The chemical problem at this site was one of competing with water. Like most soluble protein surfaces, it mixes charged and nonpolar side chains, so a binder has to cover greasy groups without leaving polar ones buried and unpartnered. The target was a glutaredoxin domain-containing protein from Diacronema lutheri, possibly just one domain of it, and the binder was a nanobody.

Target sequence: MGDANAGIQILVTAMGSNALQVAETRKLVDLLLNKKVTFEQIDGSSDADLRNKMWEKSGKRSYPQIFLNGEFWGDLDMIQSLVDNNEFDKTFAAYMTGPTPRNTQQE

Starting nanobody: QVQLVESGGGLVQAGDSLRLSCAASGRDYFGINTGWFRQAPGKERERVASINILLGKIDYADSVKGRFTISRDNAKRTLYLQMNTLKPEDTAVYYCAAGLGLDYTYWGQGTQVTVSS

In silico complex, binder last:
């Protein structure tokens, strides 16, 4: 049933020994916000249990990591490739903010 | 750059099972869409099964529903096709395909599956 894994999650770090990974995390977050994508941030320094599960799924111990419905997909380079090829908007359209009234979800 | 390599094909009898594997190399990931396609001699390439991880959707061609199962192992960067109850009409070259977005831009060289009666 997995609603806890639904949607887009990114594994991020605000604190880390690798300045490149921190900078890439900031770039990814900024890109997704600018594109109006709905996503959840998971801070690997704050939730070690979930971080470790995500690292097991991806086979990588790095930041940032992008998960789609609980499946590891990629990193900033993957997103940038879609943007550079003009494929981002059509690919992620289902997760961009749109005219969905709040009352529709409350039924 | 992603390179896809299929394996697991062969010659089998009708009713047998085979499991195809597709390993990705170059980058450490698959794309949003991954799938298996096949092409029999003199025919157009057709989609057999696909996974879209952004929508959480798995699709099968009508001719293989209930017999074939697609799965992927993201840690191993491997896509699988379990083919049960094989029929002679399943004879084809099977291709693995992946795309960063909705299109399939990376293709393997293919693996032959031959099903004799």
């Amino acid at each position: 049933m997995g609603d806890a894994n639904a949607g887009i999650q990114i594994l991020v770090t605000a604190m880390g020994s690798n300045a490149l990974q921190v900078a890439e995390t900031r770039k990814l977050v900024d890109l997704l916000l600018n594109k109006k994508v709905t996503f959840e941030q998971i801070d690997g320094s704050s939730d070690a249990d979930l971080r470790n599960k995500m690292w097991e799924k991806s086979g990588k111990r790095s930041y940032p990591q992008i998960f789609l419905n609980g499946e590891f997909w990629g990193d900033l380079d993957m997103i940038q490739s879609l943007v550079d090829n003009n494929e981002f908007d059509k690919t992620f359209a289902a997760y961009m903010t749109g005219p969905t009234p709040r009352n529709t979800q409350q039924e | 750059q992603v390179q896809l390599v299929e394996s697991g094909g062969g010659l089998v009898q009708a009713g047998d099972s085979l499991r195809l594997s597709c390993a990705a190399s170059g980058r450490d990931y698959f794309g949003i869409n991954t799938g298996w396609f096949r092409q029999a001699p003199g025919k157009e390439r057709e989609r057999v099964a696909s996974i879209n991880i952004l929508l959480g959707k798995i699709d099968y061609a009508d001719s293989v529903k209930g017999r074939f199962t697609i799965s992927r192992d993201n840690a191993k960067r491997t896509l699988y096709l379990q083919m049960n109850t094989l029929k002679p009409e399943d004879t084809a070259v099977y291709y693995c395909a992946a795309g960063l977005g909705l299109d399939y831009t990376y293709w393997g060289q293919g693996t032959q599956v031959t099903v004799s009666s």

All structures and rankings here came from prediction, and no affinity was measured. Numbering is sequential along each chain, with no antibody scheme applied. Every swap was in the nanobody, and each variant was compared with the parent, meaning the best design up to that point. The starting design could not be placed on the target with confidence.

## Variant 1: CDR2

Ile53Phe + Leu54Thr ranked lower than the parent. One side chain became aromatic and its neighbour smaller and more polar, but neither design had a reliable pose, so contacts could not explain the drop.

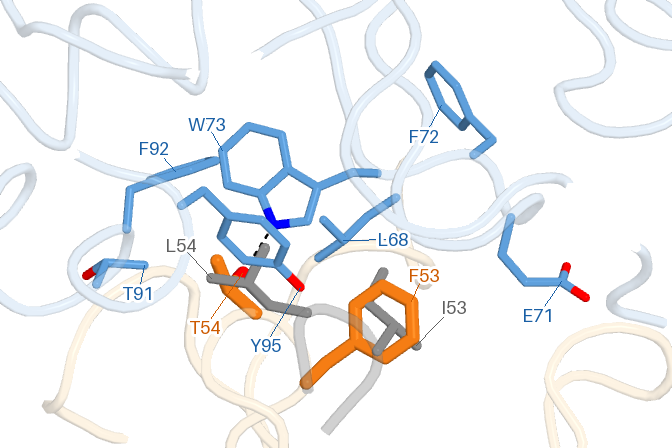
Ile53Phe and Leu54Thr with target Leu68, Trp73 and Tyr95; close-ups show old side chains in gray, new ones in orange and target residues in blue. Throughout, dashed lines are the polar contacts of just the one model drawn; some don't hold up in repeat predictions, and the text doesn't count them.

## Variant 2: CDR2 and CDR3

Leu54Asn + Leu102Phe also ranked lower. Its placement remained uncertain, and the cost could have come from either the new amide or the new ring.

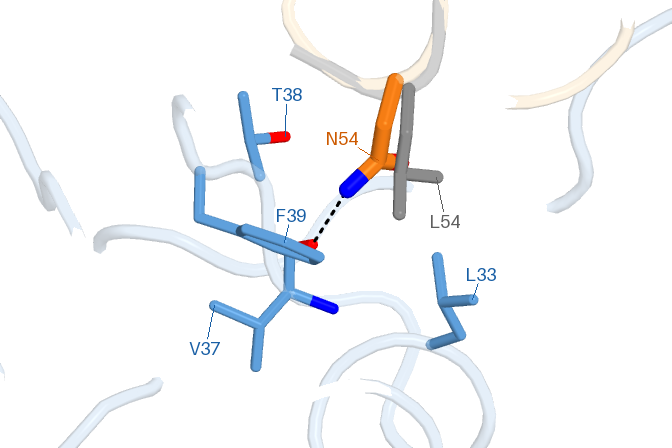
Leu54Asn with target Leu33, Val37 and Phe39, the old binder laid onto the new pose.

## Variant 3: CDR1

Ile32Val left the ranking about where it was. Trimming one carbon kept the side chain branched and nonpolar, and the pose stayed unresolved. The parent was retained.

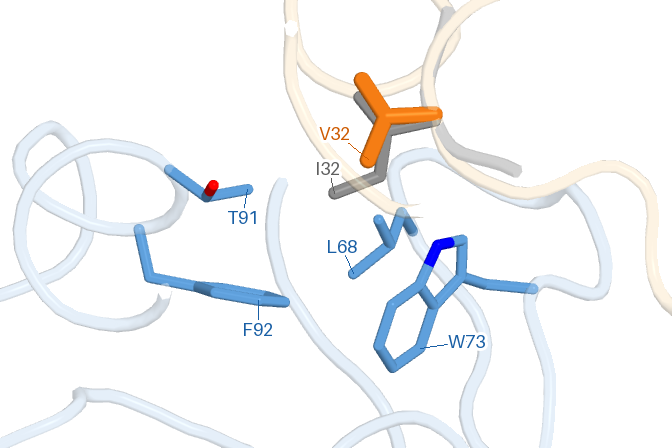
Ile32Val with target Leu68, Trp73 and Phe92.

## Variant 4: across the CDRs

With Phe30Met + Leu54Thr + Leu102His, the design ranked lower, again without a trustworthy pose. Every variant that had replaced binder Leu54 had now fallen, hinting that the leucine was useful, though it was never changed alone.

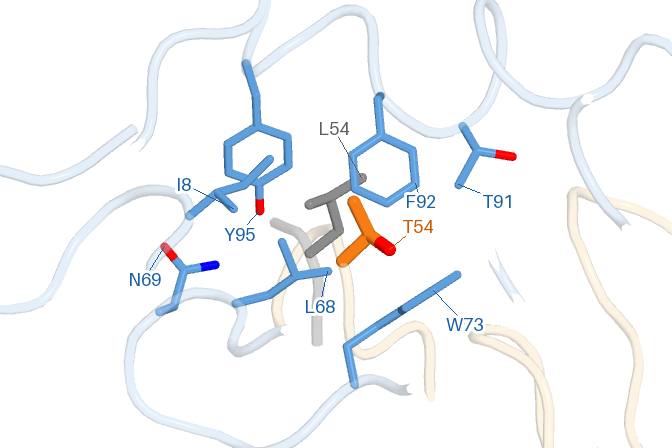
Leu54Thr with target Leu68, Phe92 and Tyr95.

## Variant 5: CDR3

Asp103Asn ranked roughly level with the parent and was not kept. It removed a negative charge while preserving shape, and the asparagine found no consistent partner on the target.

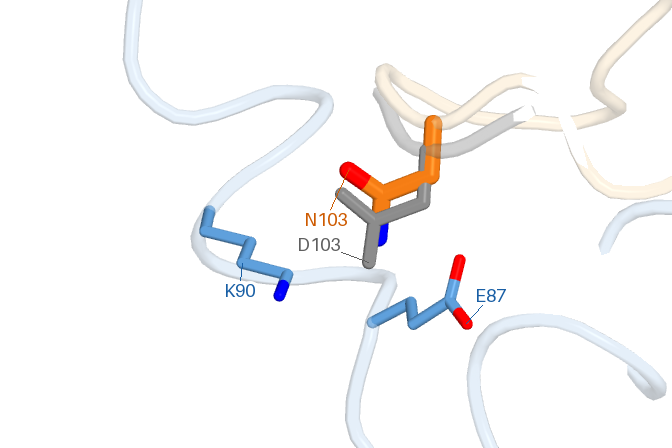
Asp103Asn with target Glu87 and Lys90.

## Variant 6: CDR1

Ile32Met ranked lower. Since valine had been tolerated, this position may have preferred a compact, branched side chain to a long, flexible one, but there was no dependable pose to check that against.

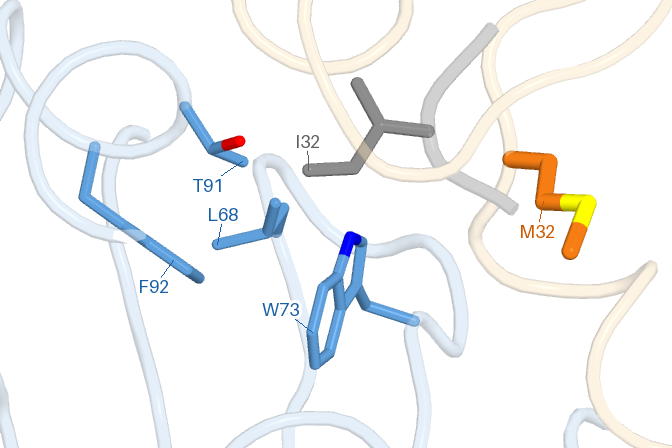
Ile32Met with target Leu68, Trp73 and Phe92.

## Variant 7: CDR1 and CDR3

Ile32Thr + Leu100Ile ranked higher and became the parent. A defined interface now appeared: binder Thr32 hydrogen-bonded to target Trp73, while binder Ile100 nestled against target Trp73, Met78 and Leu82.

Threonine is shaped like valine but carries a hydroxyl, and tryptophan offers both a polar NH and a broad nonpolar face. The swaps plausibly served both sides of that chemistry, although their contributions could not be separated.

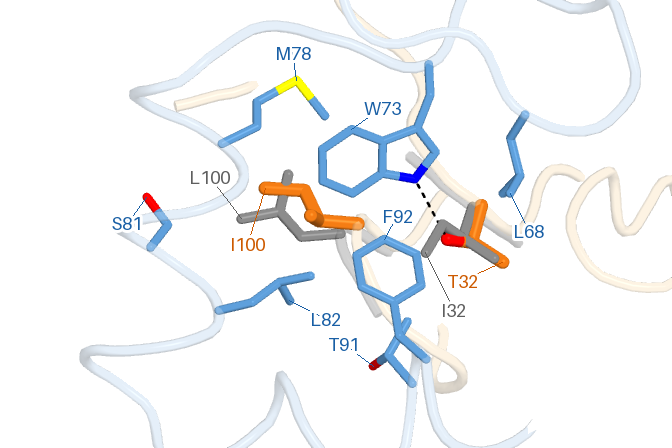
Leu100Ile and Ile32Thr with target Trp73, Met78 and Leu82.

## Variant 8: CDR2

Ile53Leu + Leu55Glu + Gly56Ala ranked higher again, and all were carried forward. Like the isoleucine before it, binder Leu53 lay against target Leu68, Glu71 and Trp73, with a backbone hydrogen bond to Asn69. Positions 55 and 56 still only grazed that asparagine.

The visible gain was that the unchanged binder Leu54 reached target Thr91. The loop may have settled better, but the contacts explained little.

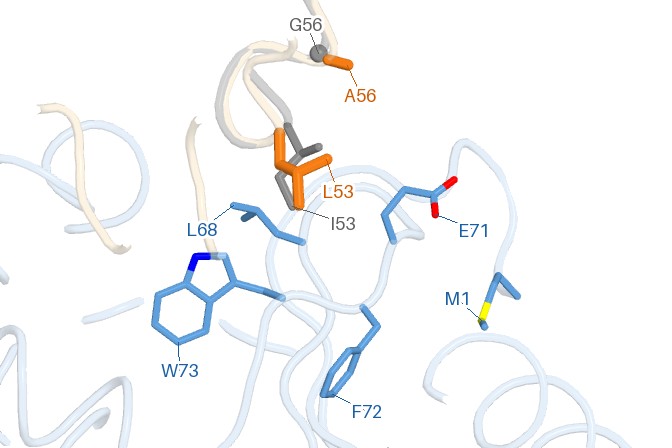
Ile53Leu and Gly56Ala with target Leu68, Glu71 and Trp73.

## Variant 9: CDR2 and CDR3

Leu53Arg + Leu54Phe + Gly101Arg ranked far lower, and the pose became unreliable. In the parent, binder Leu53 covered a largely nonpolar patch, and Leu54 touched target Leu68, Thr91, Phe92 and Tyr95. Binder Gly101 skimmed target Leu82, Glu87 and Thr91. Long, charged arginines and a bulkier ring were probably hard to accommodate there.

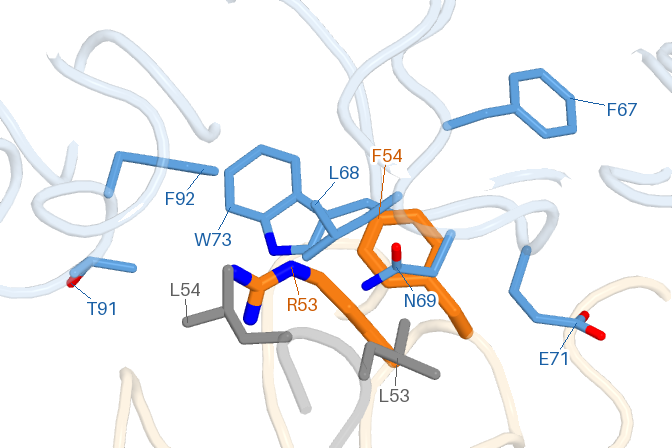
Leu54Phe and Leu53Arg with target Leu68, Trp73 and Phe92, the variant laid onto the earlier design's pose.

## Variant 10: CDR1

Asp28Phe ranked far higher and became the parent. The aspartate had made no lasting contact, whereas the phenylalanine rested on target Asp77, Met78 and Ser81.

Because this swap came alone, it earned the credit. The likely reason was that a flat ring could shield the methionine from water, while a carboxylate had little to gain beside another aspartate.

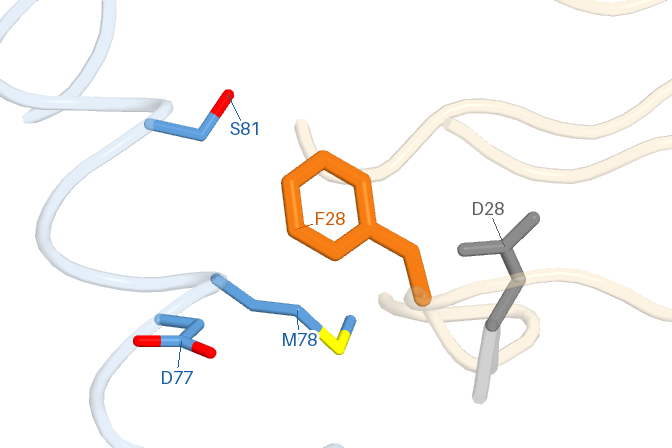
Asp28Phe with target Asp77, Met78 and Ser81.

## Variant 11: across the CDRs

Phe28Asn + Leu53Ile + Gly99Ser + Thr105Ser ranked far below the parent. Binder Asn28 lost the ring's contacts, and Leu54 slipped off target Thr91 and Phe92. Ile53 kept the leucine's partners, and positions 99 and 105 stayed unengaged.

New hydrogen bonds, from binder Asn74 to target Glu71 and binder Arg77 to the target Ser58 backbone, did not compensate. Losing the phenylalanine was the likeliest cause.

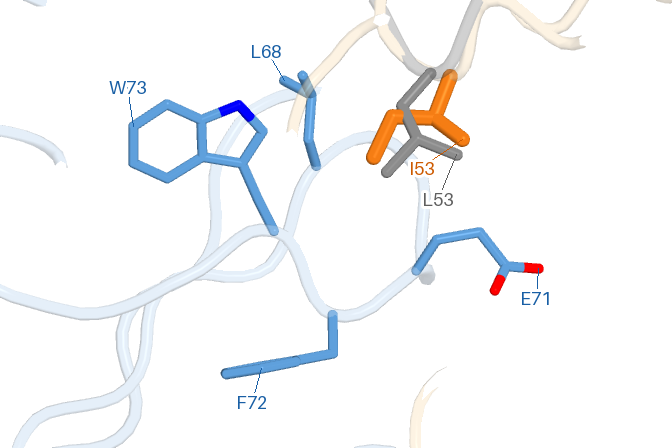
Leu53Ile with target Leu68, Glu71 and Trp73.

## Variant 12: across the CDRs

Tyr29Ile + Gly31Tyr + Leu53Ile + Leu102Lys ranked far lower, with no credible placement. Binder Tyr29 had hydrogen-bonded to target Lys60 and lain against it, Phe72, Asp75 and Met78. Isoleucine offered neither the ring nor the hydroxyl. Bulk at binder Gly31, beside target Trp73, and charge at binder Leu102, against target Thr91, may also have hurt.

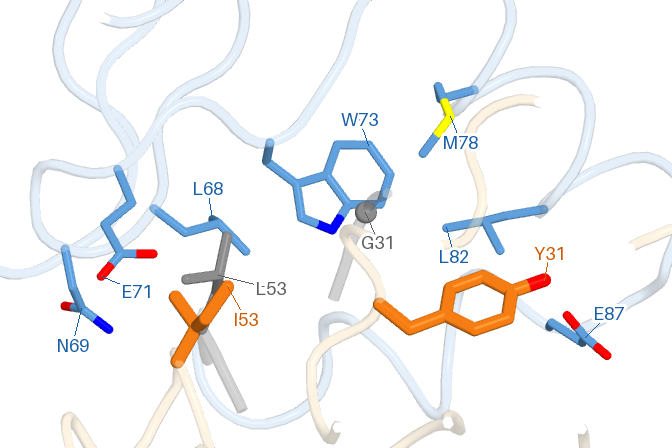
Leu53Ile and Gly31Tyr with target Leu68, Trp73 and Met78.

## Variant 13: CDR1 and CDR3

Arg27Asn + Leu102Gln ranked far lower. Binder Asn27 hydrogen-bonded to target Asp75, where arginine had only brushed Asp77, and Gln102 traded packing on target Thr91 for a bond to the Lys90 backbone. Binder Asn74 also engaged target Lys57 and Ser58.

However, the unchanged binder Phe28 left its patch. Exposed hydrogen bonds compete with water, and these apparently could not repay the lost packing.

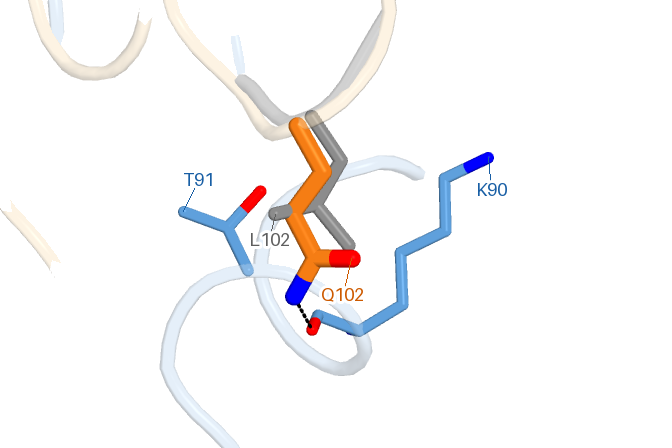
Leu102Gln with target Lys90 and Thr91.

## Variant 14: across the CDRs

Asn33Leu + Thr34Ser + Lys57Thr + Thr105Ser ranked higher, making this the new parent. None of the replaced residues had steadily touched the target, and of the new ones only Thr57 even grazed it, at Met1.

The effect seemed indirect. Binder Ala56 gained target Gly2 and Ala4, and binder Ile58 gained target Met1. Meanwhile binder Leu54 gave up target Thr91, Phe92 and its backbone bond to Tyr95. Chain ends are often mobile, so the new contacts deserved caution.

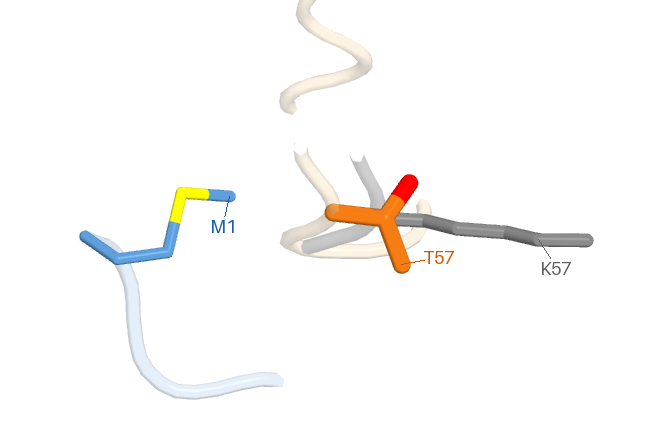
Lys57Thr with target Met1.

## Variant 15: CDR1 and CDR2

Tyr29Asn + Leu53Asn + Leu54Phe + Thr57Ile ranked far lower and could not be placed reliably. Small amides replaced the side chains covering target Phe72 and Met78 (binder Tyr29) and target Leu68 and Trp73 (binder Leu53). That loss of nonpolar surface was a reasonable suspect, though the other swaps were not cleared.

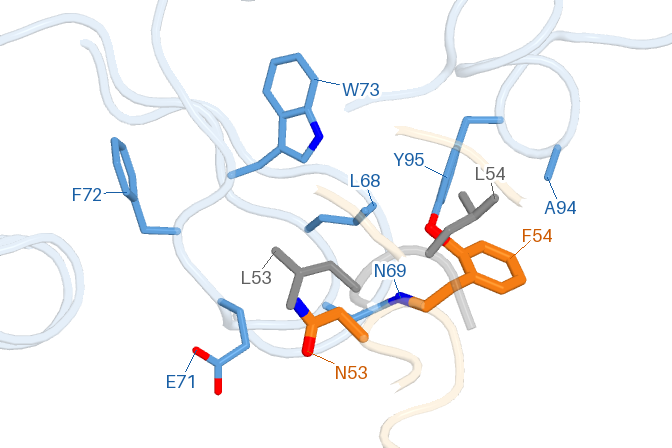
Leu53Asn and Leu54Phe with target Leu68, Trp73 and Tyr95.

## Variant 16: across the CDRs

For Arg27Ala + Leu53Ile + Gly101Phe + Asp103Ser, the ranking was far lower and the pose uncertain. Binder Asp103 had formed a salt bridge with target Lys90, despite sitting near the like-charged Glu87, and serine could not replace that pairing. A ring at binder position 101 may also have crowded target Leu82 and Thr91.

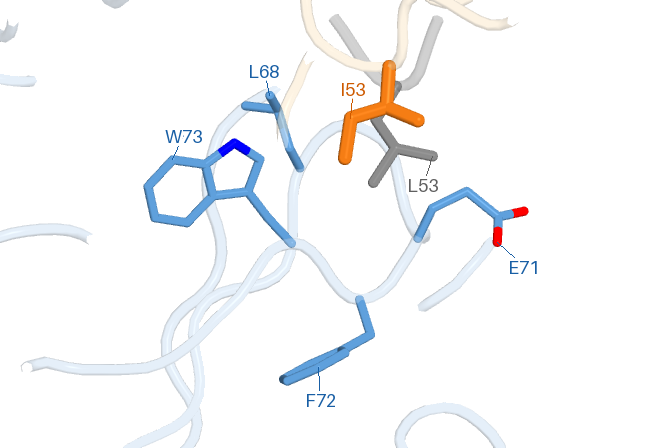
Leu53Ile with target Leu68, Glu71 and Trp73.

## Variant 17: CDR1 and CDR3

Tyr29Pro + Gly31Tyr + Ile100Val + Asp103Lys ranked far lower. Binder Pro29 and Lys103 lost their predecessors' contacts, the shorter Val100 held only target Leu82, and Phe28 came away from its patch.

Binder Tyr31 did settle on target Trp73 and Met78, and Leu54 recovered its earlier contacts. Those gains apparently counted for less than the losses around target Met78 and the broken salt bridge.

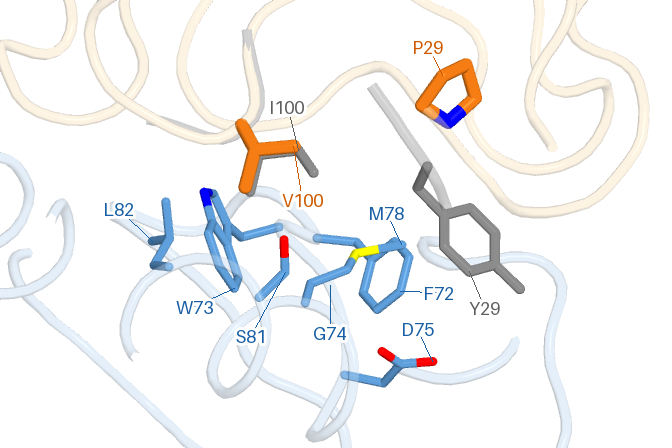
Ile100Val and Tyr29Pro with target Phe72, Trp73, Met78 and Leu82.

## Variant 18: across the CDRs

Phe28Lys + Thr32Phe + Ala56Met + Asp103Glu ranked far lower, leaving no convincing pose. The swaps removed the ring on target Met78 and the hydroxyl bonded to target Trp73, while lengthening side chains beside target Gly2 and Lys90. Any of these could have contributed.

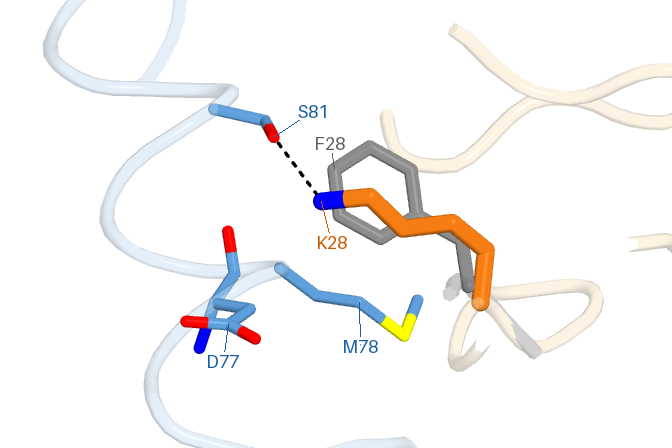
Phe28Lys with target Asp77, Met78 and Ser81.

## What the predictions favored

Variant 14 was the best overall, ranking far above the start with a confidently modelled interface. It combined the swaps from variants 7, 8, 10 and 14.

Final nanobody: QVQLVESGGGLVQAGDSLRLSCAASGRFYFGTLSGWFRQAPGKERERVASINLLEATIDYADSVKGRFTISRDNAKRTLYLQMNTLKPEDTAVYYCAAGIGLDYSYWGQGTQVTVSS

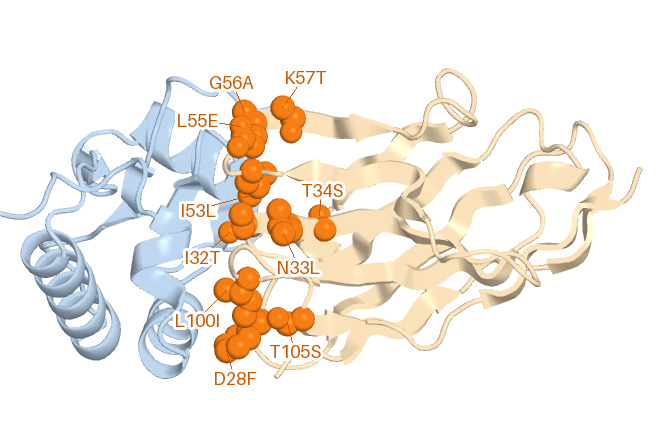
The final complex, with the target pale blue, the binder pale orange and side chains that differ from the start as orange spheres.

The predictions favored nonpolar cover around target Trp73 and Met78. On the binder, that meant phenylalanine at 28, the best-supported choice, tyrosine at 29 against target Lys60, Phe72 and Met78, and isoleucine at 100. A small hydroxyl-bearing residue at 32 supplied the hydrogen bond to target Trp73.

Binder leucines at 53 and 54 covered target Leu68 while their backbone bonded to Asn69. Around the edge, binder Leu102 met target Thr91, Asp103 paired with target Lys90, and framework Asn74 engaged target Lys57, Ser58 and Phe72. Binder Ala56 and Ile58 rested on the target's N-terminus.

The predictions disfavored polar or charged replacements at binder positions 28, 53, 54 and 102, loss of the ring at 29, and bulk at 32 or at glycines 31 and 101, although most of that evidence came from combined swaps. Above all, they favored keeping Phe28 seated over adding hydrogen bonds at the rim.